# Side-chain swaps in a minibinder against a PadR-family regulator

A tryptophan on a strand is the landmark of this site, which belongs to a PadR-family transcriptional regulator from the Bacteroidota/Chlorobiota group. Every structure and outcome here was computed, and none was checked by experiment.

Target sequence: MISKNLTAATTRPIILSILKQGSSYGYLIIKKIKEMSGGRMEFSDGMLYPVLHRLEKDGLIQSNWTVSDDTRPRKYYEITEAGKQALIEEKEQWQQVHAVLEKLWNVKPSTS

Starting binder, 82 residues: MSKEILEILEIAKKLIKRVKELGDPDGIDFAWSFYDEVLQTGKVPERAYKAMVKEYEYMKDRDEEAKEIIEEFFKVYKRLVQ

In silico complex, binder last:
């Protein structure tokens, strides 16, 4: 299981990445994250929906209700152009963090 | 935030709780989406109201407790828009 702190820190780039692939709705996002992580990362509904709101308030995603005679009502989200740009920046930052960690993990112990 | 909106937020929390007990993923998604929209806007936009009407049509024949929670919402909503 991935820790709650690390899960929370990665929520924004994960959600933006999922929505870059296509519009989705909250429960499907939860399901996709669990499946892609092999069950090692789980978003609770109480965690996910406040983050979706924050992303929408910041203009990175937008939403519309679907209401039809044939289906239950559902709120769909899609990434905006600002969201795509933010995702590029997020990916660069994560790549930089990874590079630092990788260098440190490969440092041999000192004998001094 | 008005008294009615605060009541509606509490009703939406009741609905979230009930649909989680039912294990109803579509209901969980709807109830959370509705709660979040009301919380963030401070109102019940027409689109959210219409969505609750459709959820009621689904739930009224499937779960008595969920039916009653949604009916409570409609009573408060009438006061809000009158």
């Amino acid at each position: 299981m991935i820790s709650k702190n690390l899960t929370a820190a990665t929520t924004r780039p994960i959600i933006l990445s999922i929505l870059k692939q296509g519009s989705s709705y909250g429960y499907l996002i939860i399901k996709k994250i669990k499946e892609m992580s092999g069950g090692r990362m789980e978003f609770s509904d109480g965690m996910l929906y406040p983050v979706l709101h924050r992303l929408e308030k910041d203009g990175l995603i937008q939403s519309n209700w679907t209401v039809s005679d044939d289906t239950r009502p559902r709120k769909y989200y899609e990434i905006t152009e600002a969201g795509k740009q933010a995702l590029i920046e997020e990916k660069e930052q994560w790549q930089q963090v990874h590079a630092v960690l990788e260098k440190l993990w490969n440092v041999k112990p000192s004998t001094s | 935030m008005s008294k009615e909106i605060l009541e509606i937020l509490e009703i939406a929390k009741k609905l979230i709780k009930r649909v989680k007990e039912l294990g109803d993923p579509d209901g969980i998604d709807f109830a959370w989406s509705f709660y979040d929209e009301v919380l963030q806007t401070g109102k019940v936009p027409e689109r959210a109201y219409k969505a609750m009407v459709k959820e009621y049509e689904y739930m009224k024949d499937r779960d008595e407790e969920a039916k009653e929670i949604i009916e409570e919402f409609f009573k408060v909503y009438k006061r809000l828009v009158q």

That tryptophan, target W65, met the binder's second and third helices. Nearby, the target offered a basic stretch, R72, R74 and K75, while its helices presented Y27, D45, Y49, H53 and E56. Binder helix 2 made most of the contacts. Each mutant carried one swap and was compared with the template, the best design up to that point.

## A48I

The A48I mutant brought no predicted gain and no loss. In helix 3, the alanine had only grazed target W65. Isoleucine reached the ring properly, but binder R47 lost its own contact with it, so one contact may simply have replaced another. The starting design remained the template.

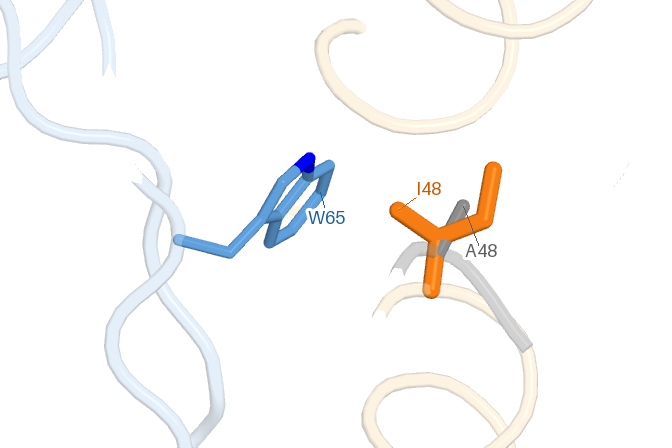
A48I beside target W65, with the old side chain in gray, the new one in orange and the target's residues in blue. Dashes in these pictures mark polar contacts in a single prediction; the text goes by what most predictions agree on, which may be fewer bonds.

## D26Q

Under D26Q, the modelled interface became neither stronger nor weaker. The aspartate, early in helix 2, had rested against target R72 and formed a salt bridge with R74. Glutamine gave up the charge but lay against both arginines, which perhaps made up the difference. The swap was not kept.

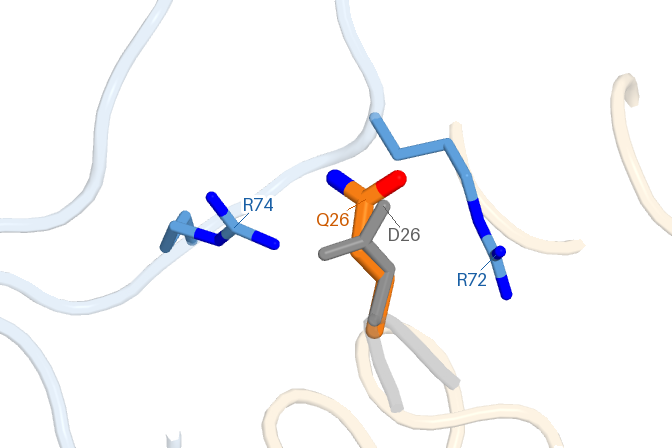
D26Q with target R72 and R74.

## Q40Y

What Q40Y did, basically, was leave predicted binding as it was. Near the far end of helix 2, the glutamine had leaned on target H53 and hydrogen-bonded to it. Tyrosine kept the contact without the bond, suggesting that this bond was dispensable. Glutamine stayed in the template.

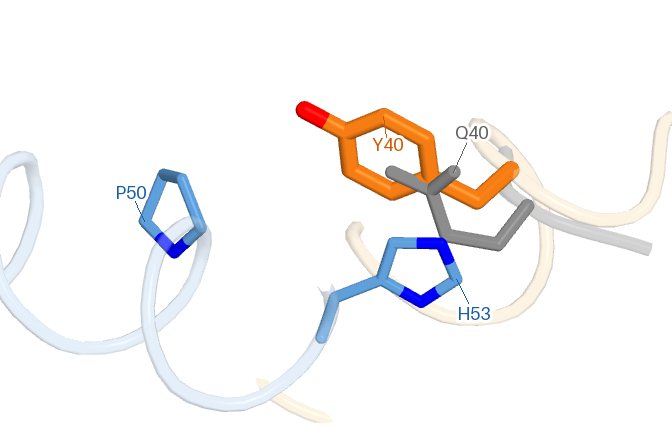
Q40Y with target P50 and H53.

## D36S

The D36S mutant was a keeper, predicted to bind the target better. The aspartate in helix 2 had pressed against target H53, whereas serine only brushed Y49, H53 and K75. Binder Q40 also gained a contact with target E56. Since the smaller residue touched less, I suspect the benefit came from removing a carboxylate that was costly to strip of water. This mutant became the template.

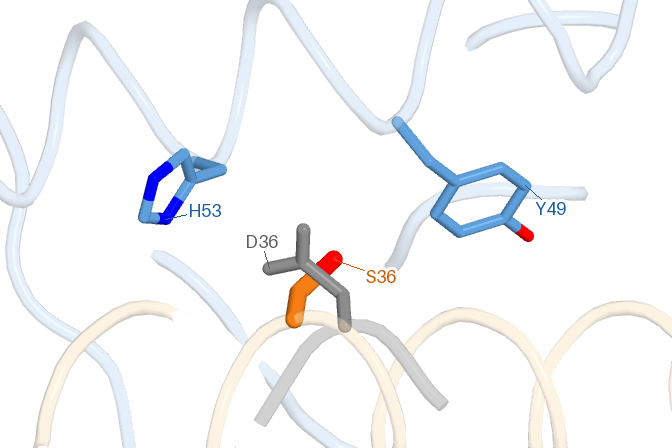
D36S with target Y49 and H53.

## A48K

In silico, A48K sharply lowered affinity for the target. The alanine had sat at the edge of target W65, but with lysine the binder could not be placed reliably, so there were no new contacts to read. Isoleucine had been tolerated here, which points tentatively to charge or length as the trouble. The swap was dropped.

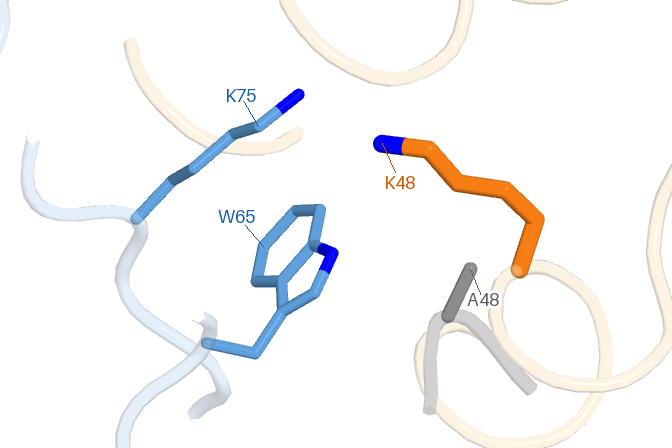
A48K with target W65 and K75.

## Q40R

Under Q40R, the predicted interface became stronger. Glutamine had touched target H53 and E56; arginine left the histidine and made a salt bridge with E56, despite coming near the positive K75. Binder S36 now hydrogen-bonded to target H53, and smaller contacts shifted elsewhere. The new charge pair seems the likeliest cause, and R40 joined S36 in the template.

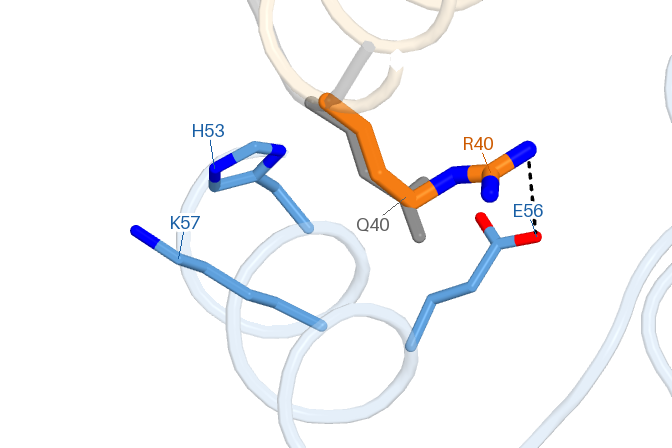
Q40R with target H53, E56 and K57.

## P25M

P25M essentially left computed binding where it was. Proline, at the start of helix 2, lay against target Y27, and methionine did the same. The longer nonpolar chain found no additional partner, and the template kept its proline.

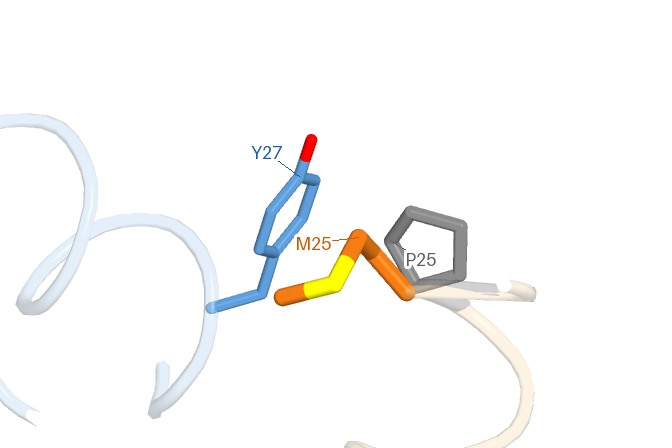
P25M with target Y27.

## S36K

In silico, S36K cut affinity by a large margin. Lysine lay across target P50 and H53 but lost serine's hydrogen bond to the histidine, and binder L39 came away from H53 too. With aspartate also poorer than serine, this position appeared to suit a small, neutral side chain better than a charge of either sign. Serine stayed.

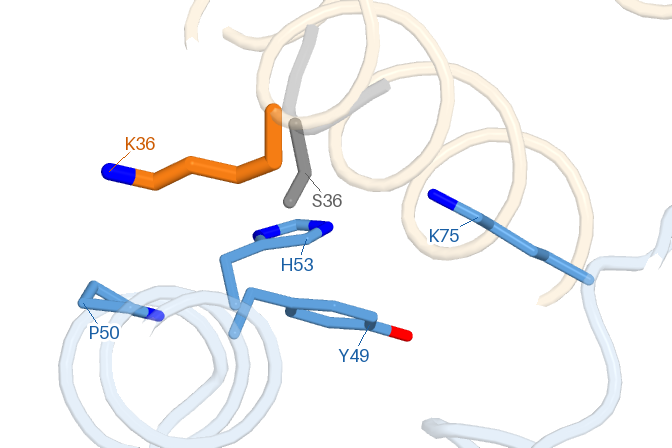
S36K with target Y49, P50, H53 and K75.

## G27R

The G27R mutant was one to drop, predicted to bind worse. The glycine in helix 2 had scarcely reached target R72, and arginine put a second positive charge beside it. Binder D24 lost its salt bridge to R72, while binder F30 and S36 also lost contacts. Repulsion plausibly unsettled the region, and a new bridge from binder D29 to target R74 did not rescue it.

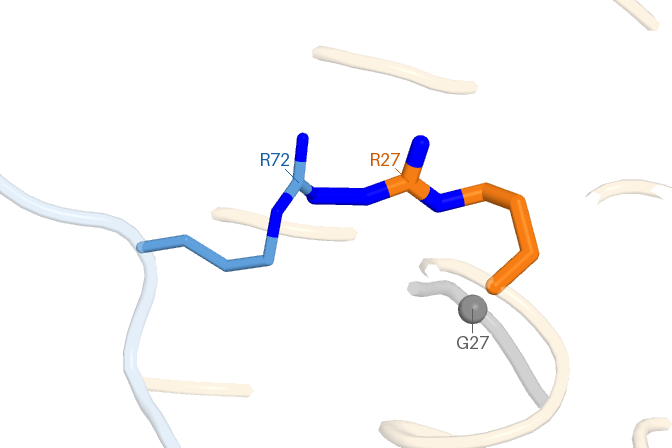
G27R with target R72.

## D26E

With D26E, the modelled interface grew stronger. Glutamate preserved the salt bridge to target R74 and the contact with R72, and it also reached Y27 and hydrogen-bonded to Y25. Binder D29 settled against Y25 as well. Glutamine, of similar length, had brought no gain on the starting design, so reach and charge probably mattered together. E26 was carried forward with S36 and R40.

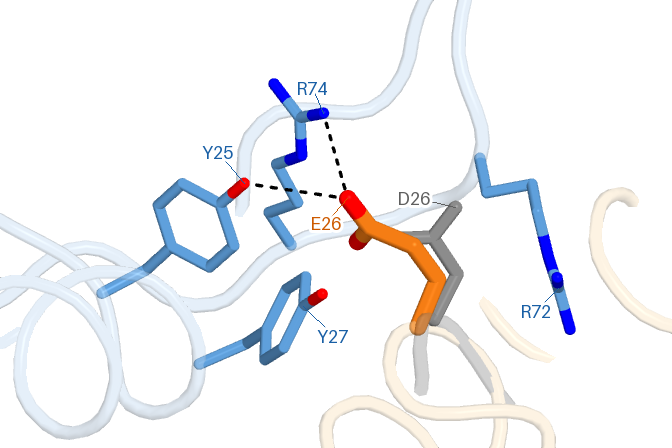
D26E with target Y25, Y27, R72 and R74.

## A51G

What A51G amounted to was no change in predicted binding. The alanine in helix 3 had nestled against target W65 and P73, whereas glycine only skimmed V67 and P73. Binder E37 also lost its hydrogen bond to W65. The contacts did not explain why these losses came so cheaply. Alanine was retained.

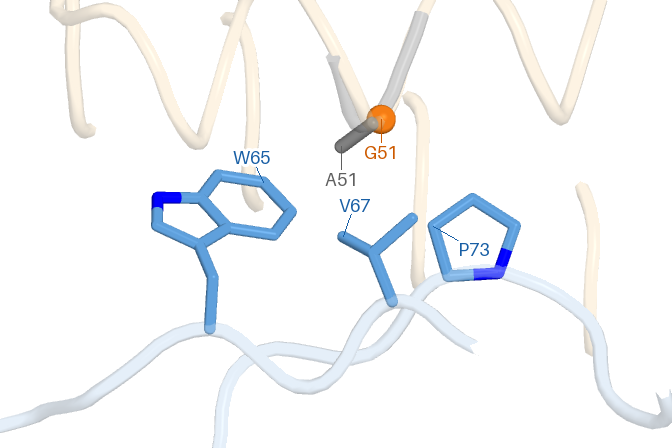
A51G with target W65, V67 and P73.

## R40D

R40D lowered the computed affinity and was discarded. Aspartate touched target H53 but forfeited the salt bridge to E56, and binder S36 lost its hydrogen bond to the histidine. A short acid cannot pair with a glutamate as arginine does, which supported the idea that this charge pair was useful.

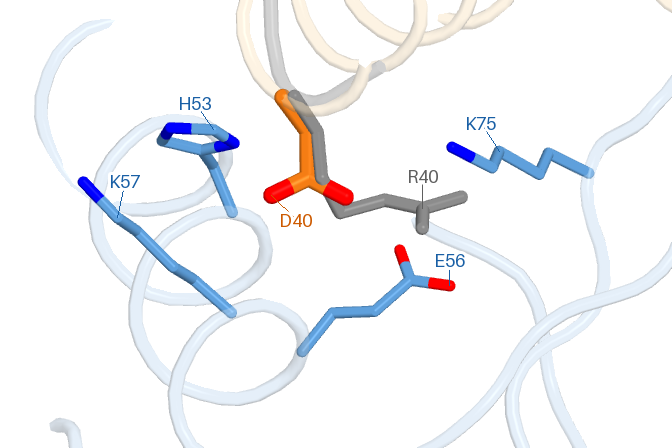
R40D with target H53, E56, K57 and K75.

## D24G

The D24G mutant was a reject, with weaker predicted binding. From the loop before helix 2, the aspartate had formed a salt bridge with target R72; glycine made no lasting contact. Binder E26 also lost its hold on target Y25, Y27 and R74. D24 may therefore have helped position its neighbor, something a flexible glycine would do poorly.

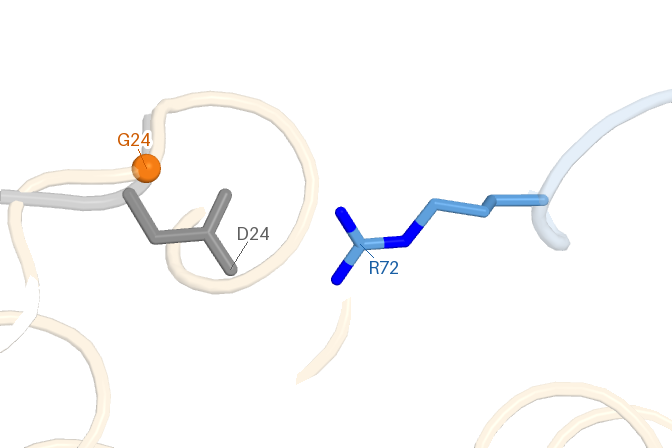
D24G with target R72.

## F34L

Under F34L, the predicted interface was no stronger and no weaker. Both side chains, in the middle of helix 2, made only glancing contact with target W65, so the aromatic ring apparently offered the target little that leucine could not. The template was unchanged.

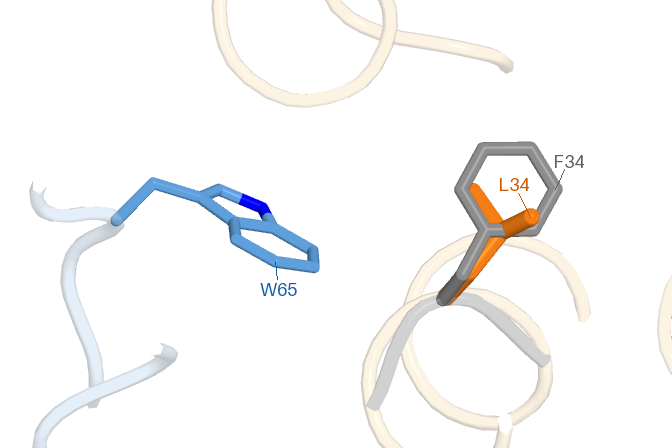
F34L with target W65.

## R40Y

What R40Y did was reduce predicted binding. Tyrosine lay against target H53, and the salt bridge to E56 disappeared; binder K20, D29 and W32 shed contacts as well. Tyrosine had earlier matched glutamine here, but it was now being compared with arginine, whose charge it presumably could not replace. Arginine stayed.

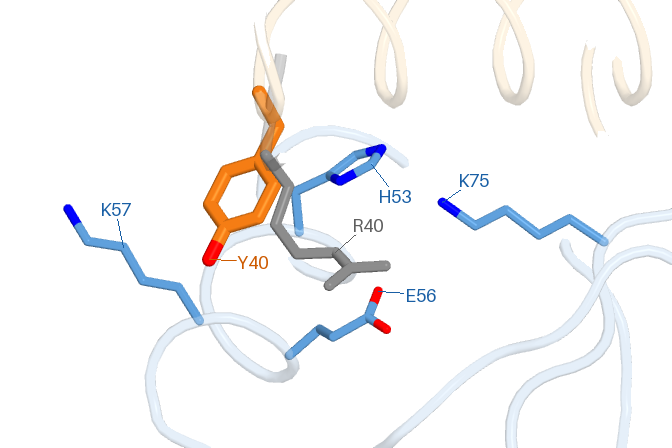
R40Y with target H53, E56, K57 and K75.

## W32M

In silico, W32M lowered affinity for the target. The tryptophan in helix 2 had spread over target D45, Y49 and P50 and hydrogen-bonded to D45. Methionine reached only Y49, and binder E26 and D29 lost touch with target Y25. The indole's broad face and its NH donor, both absent from methionine, probably suited this surface. The swap was set aside.

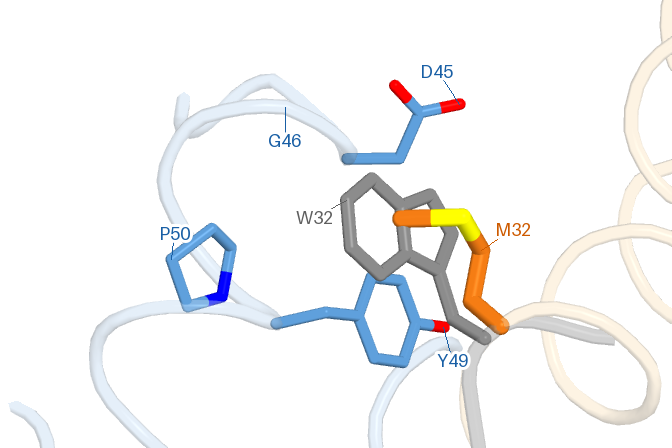
W32M with target D45, G46, Y49 and P50.

## E37D

The E37D mutant came out even in predicted binding. The shorter acid in helix 2 kept the hydrogen bond to target W65 and the salt bridge to K75, although it no longer lay against the ring and sat near the negative E56. Keeping the polar contacts may have been enough. Glutamate remained in the template.

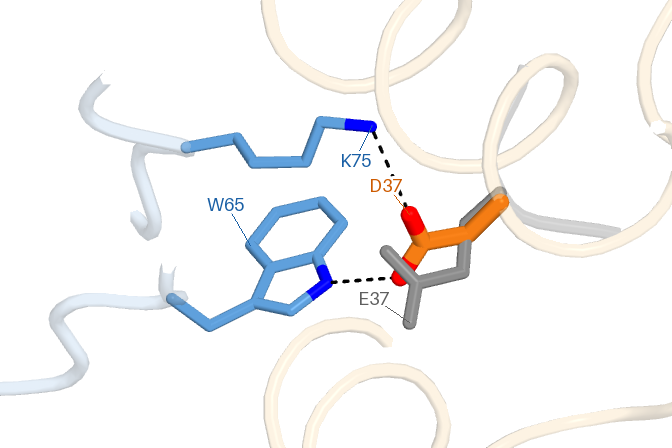
E37D with target W65 and K75.

## Y58D

Under Y58D, the modelled interface neither strengthened nor weakened. The tyrosine in helix 3 had rested on target R72, and aspartate added a salt bridge to that contact. However, binder R62 now sat close to the same arginine, and binder D29 slipped off target Y25, possibly cancelling the benefit. The swap was not adopted.

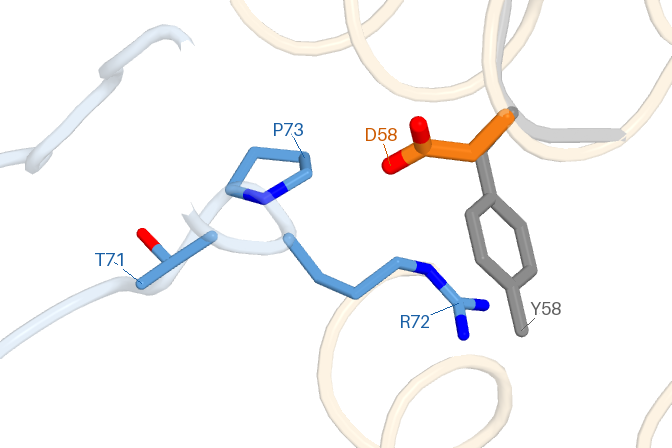
Y58D with target T71, R72 and P73.

## R47L

R47L basically left predicted binding alone. In helix 3, leucine lay against target W65 as arginine had, suggesting that a nonpolar stretch of side chain was sufficient there. Binder E37 lost its hydrogen bond to W65 without evident cost. The template kept its arginine.

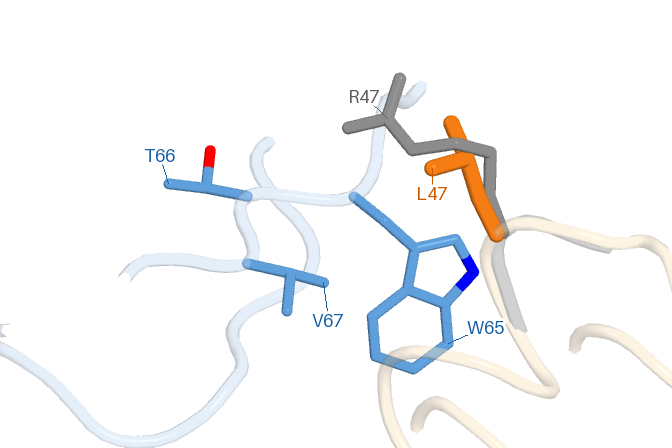
R47L with target W65, T66 and V67.

## The resulting design

The best design overall combined D26E, D36S and Q40R, all in helix 2. It was predicted to bind far better than the starting design, and its interface was modelled with confidence.

Final sequence: MSKEILEILEIAKKLIKRVKELGDPEGIDFAWSFYSEVLRTGKVPERAYKAMVKEYEYMKDRDEEAKEIIEEFFKVYKRLVQ

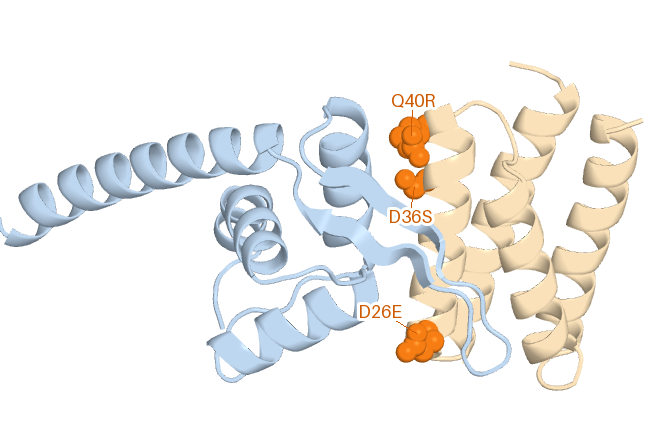
The whole final complex, with the target in pale blue, the binder in pale orange and the side chains changed by D26E, D36S and Q40R as orange spheres.

## What this target wants from a binder

The predictions favored an interface carried by helix 2, with chemistry that changed along its length. At its start they favored acids: binder D24 facing target R72, and a glutamate at 26, long enough to reach both target R74 and Y25. In the middle they favored tryptophan at 32, over target D45, Y49 and P50, and a small, neutral serine at 36 beside target H53. At the far end they favored arginine at 40, paired with target E56.

Binder D29 among the target's tyrosines, F30 and S33 against target W65, and the salt bridges from binder K20 and E55 were present in both the starting and final designs, but were never swapped, so their worth remained untested. Binder positions 25, 34, 37, 47, 48, 51 and 58 each accepted a replacement without predicted benefit.

The predictions argued against a positive charge at binder position 27 next to target R72, lysine at 48 near target W65, and a charged side chain at 36, lysine above all. They also argued against giving up the acid at 24, the indole at 32 or the arginine at 40. An added contact did not reliably improve predicted binding, so each swap was best judged together with what its neighbors gained or lost.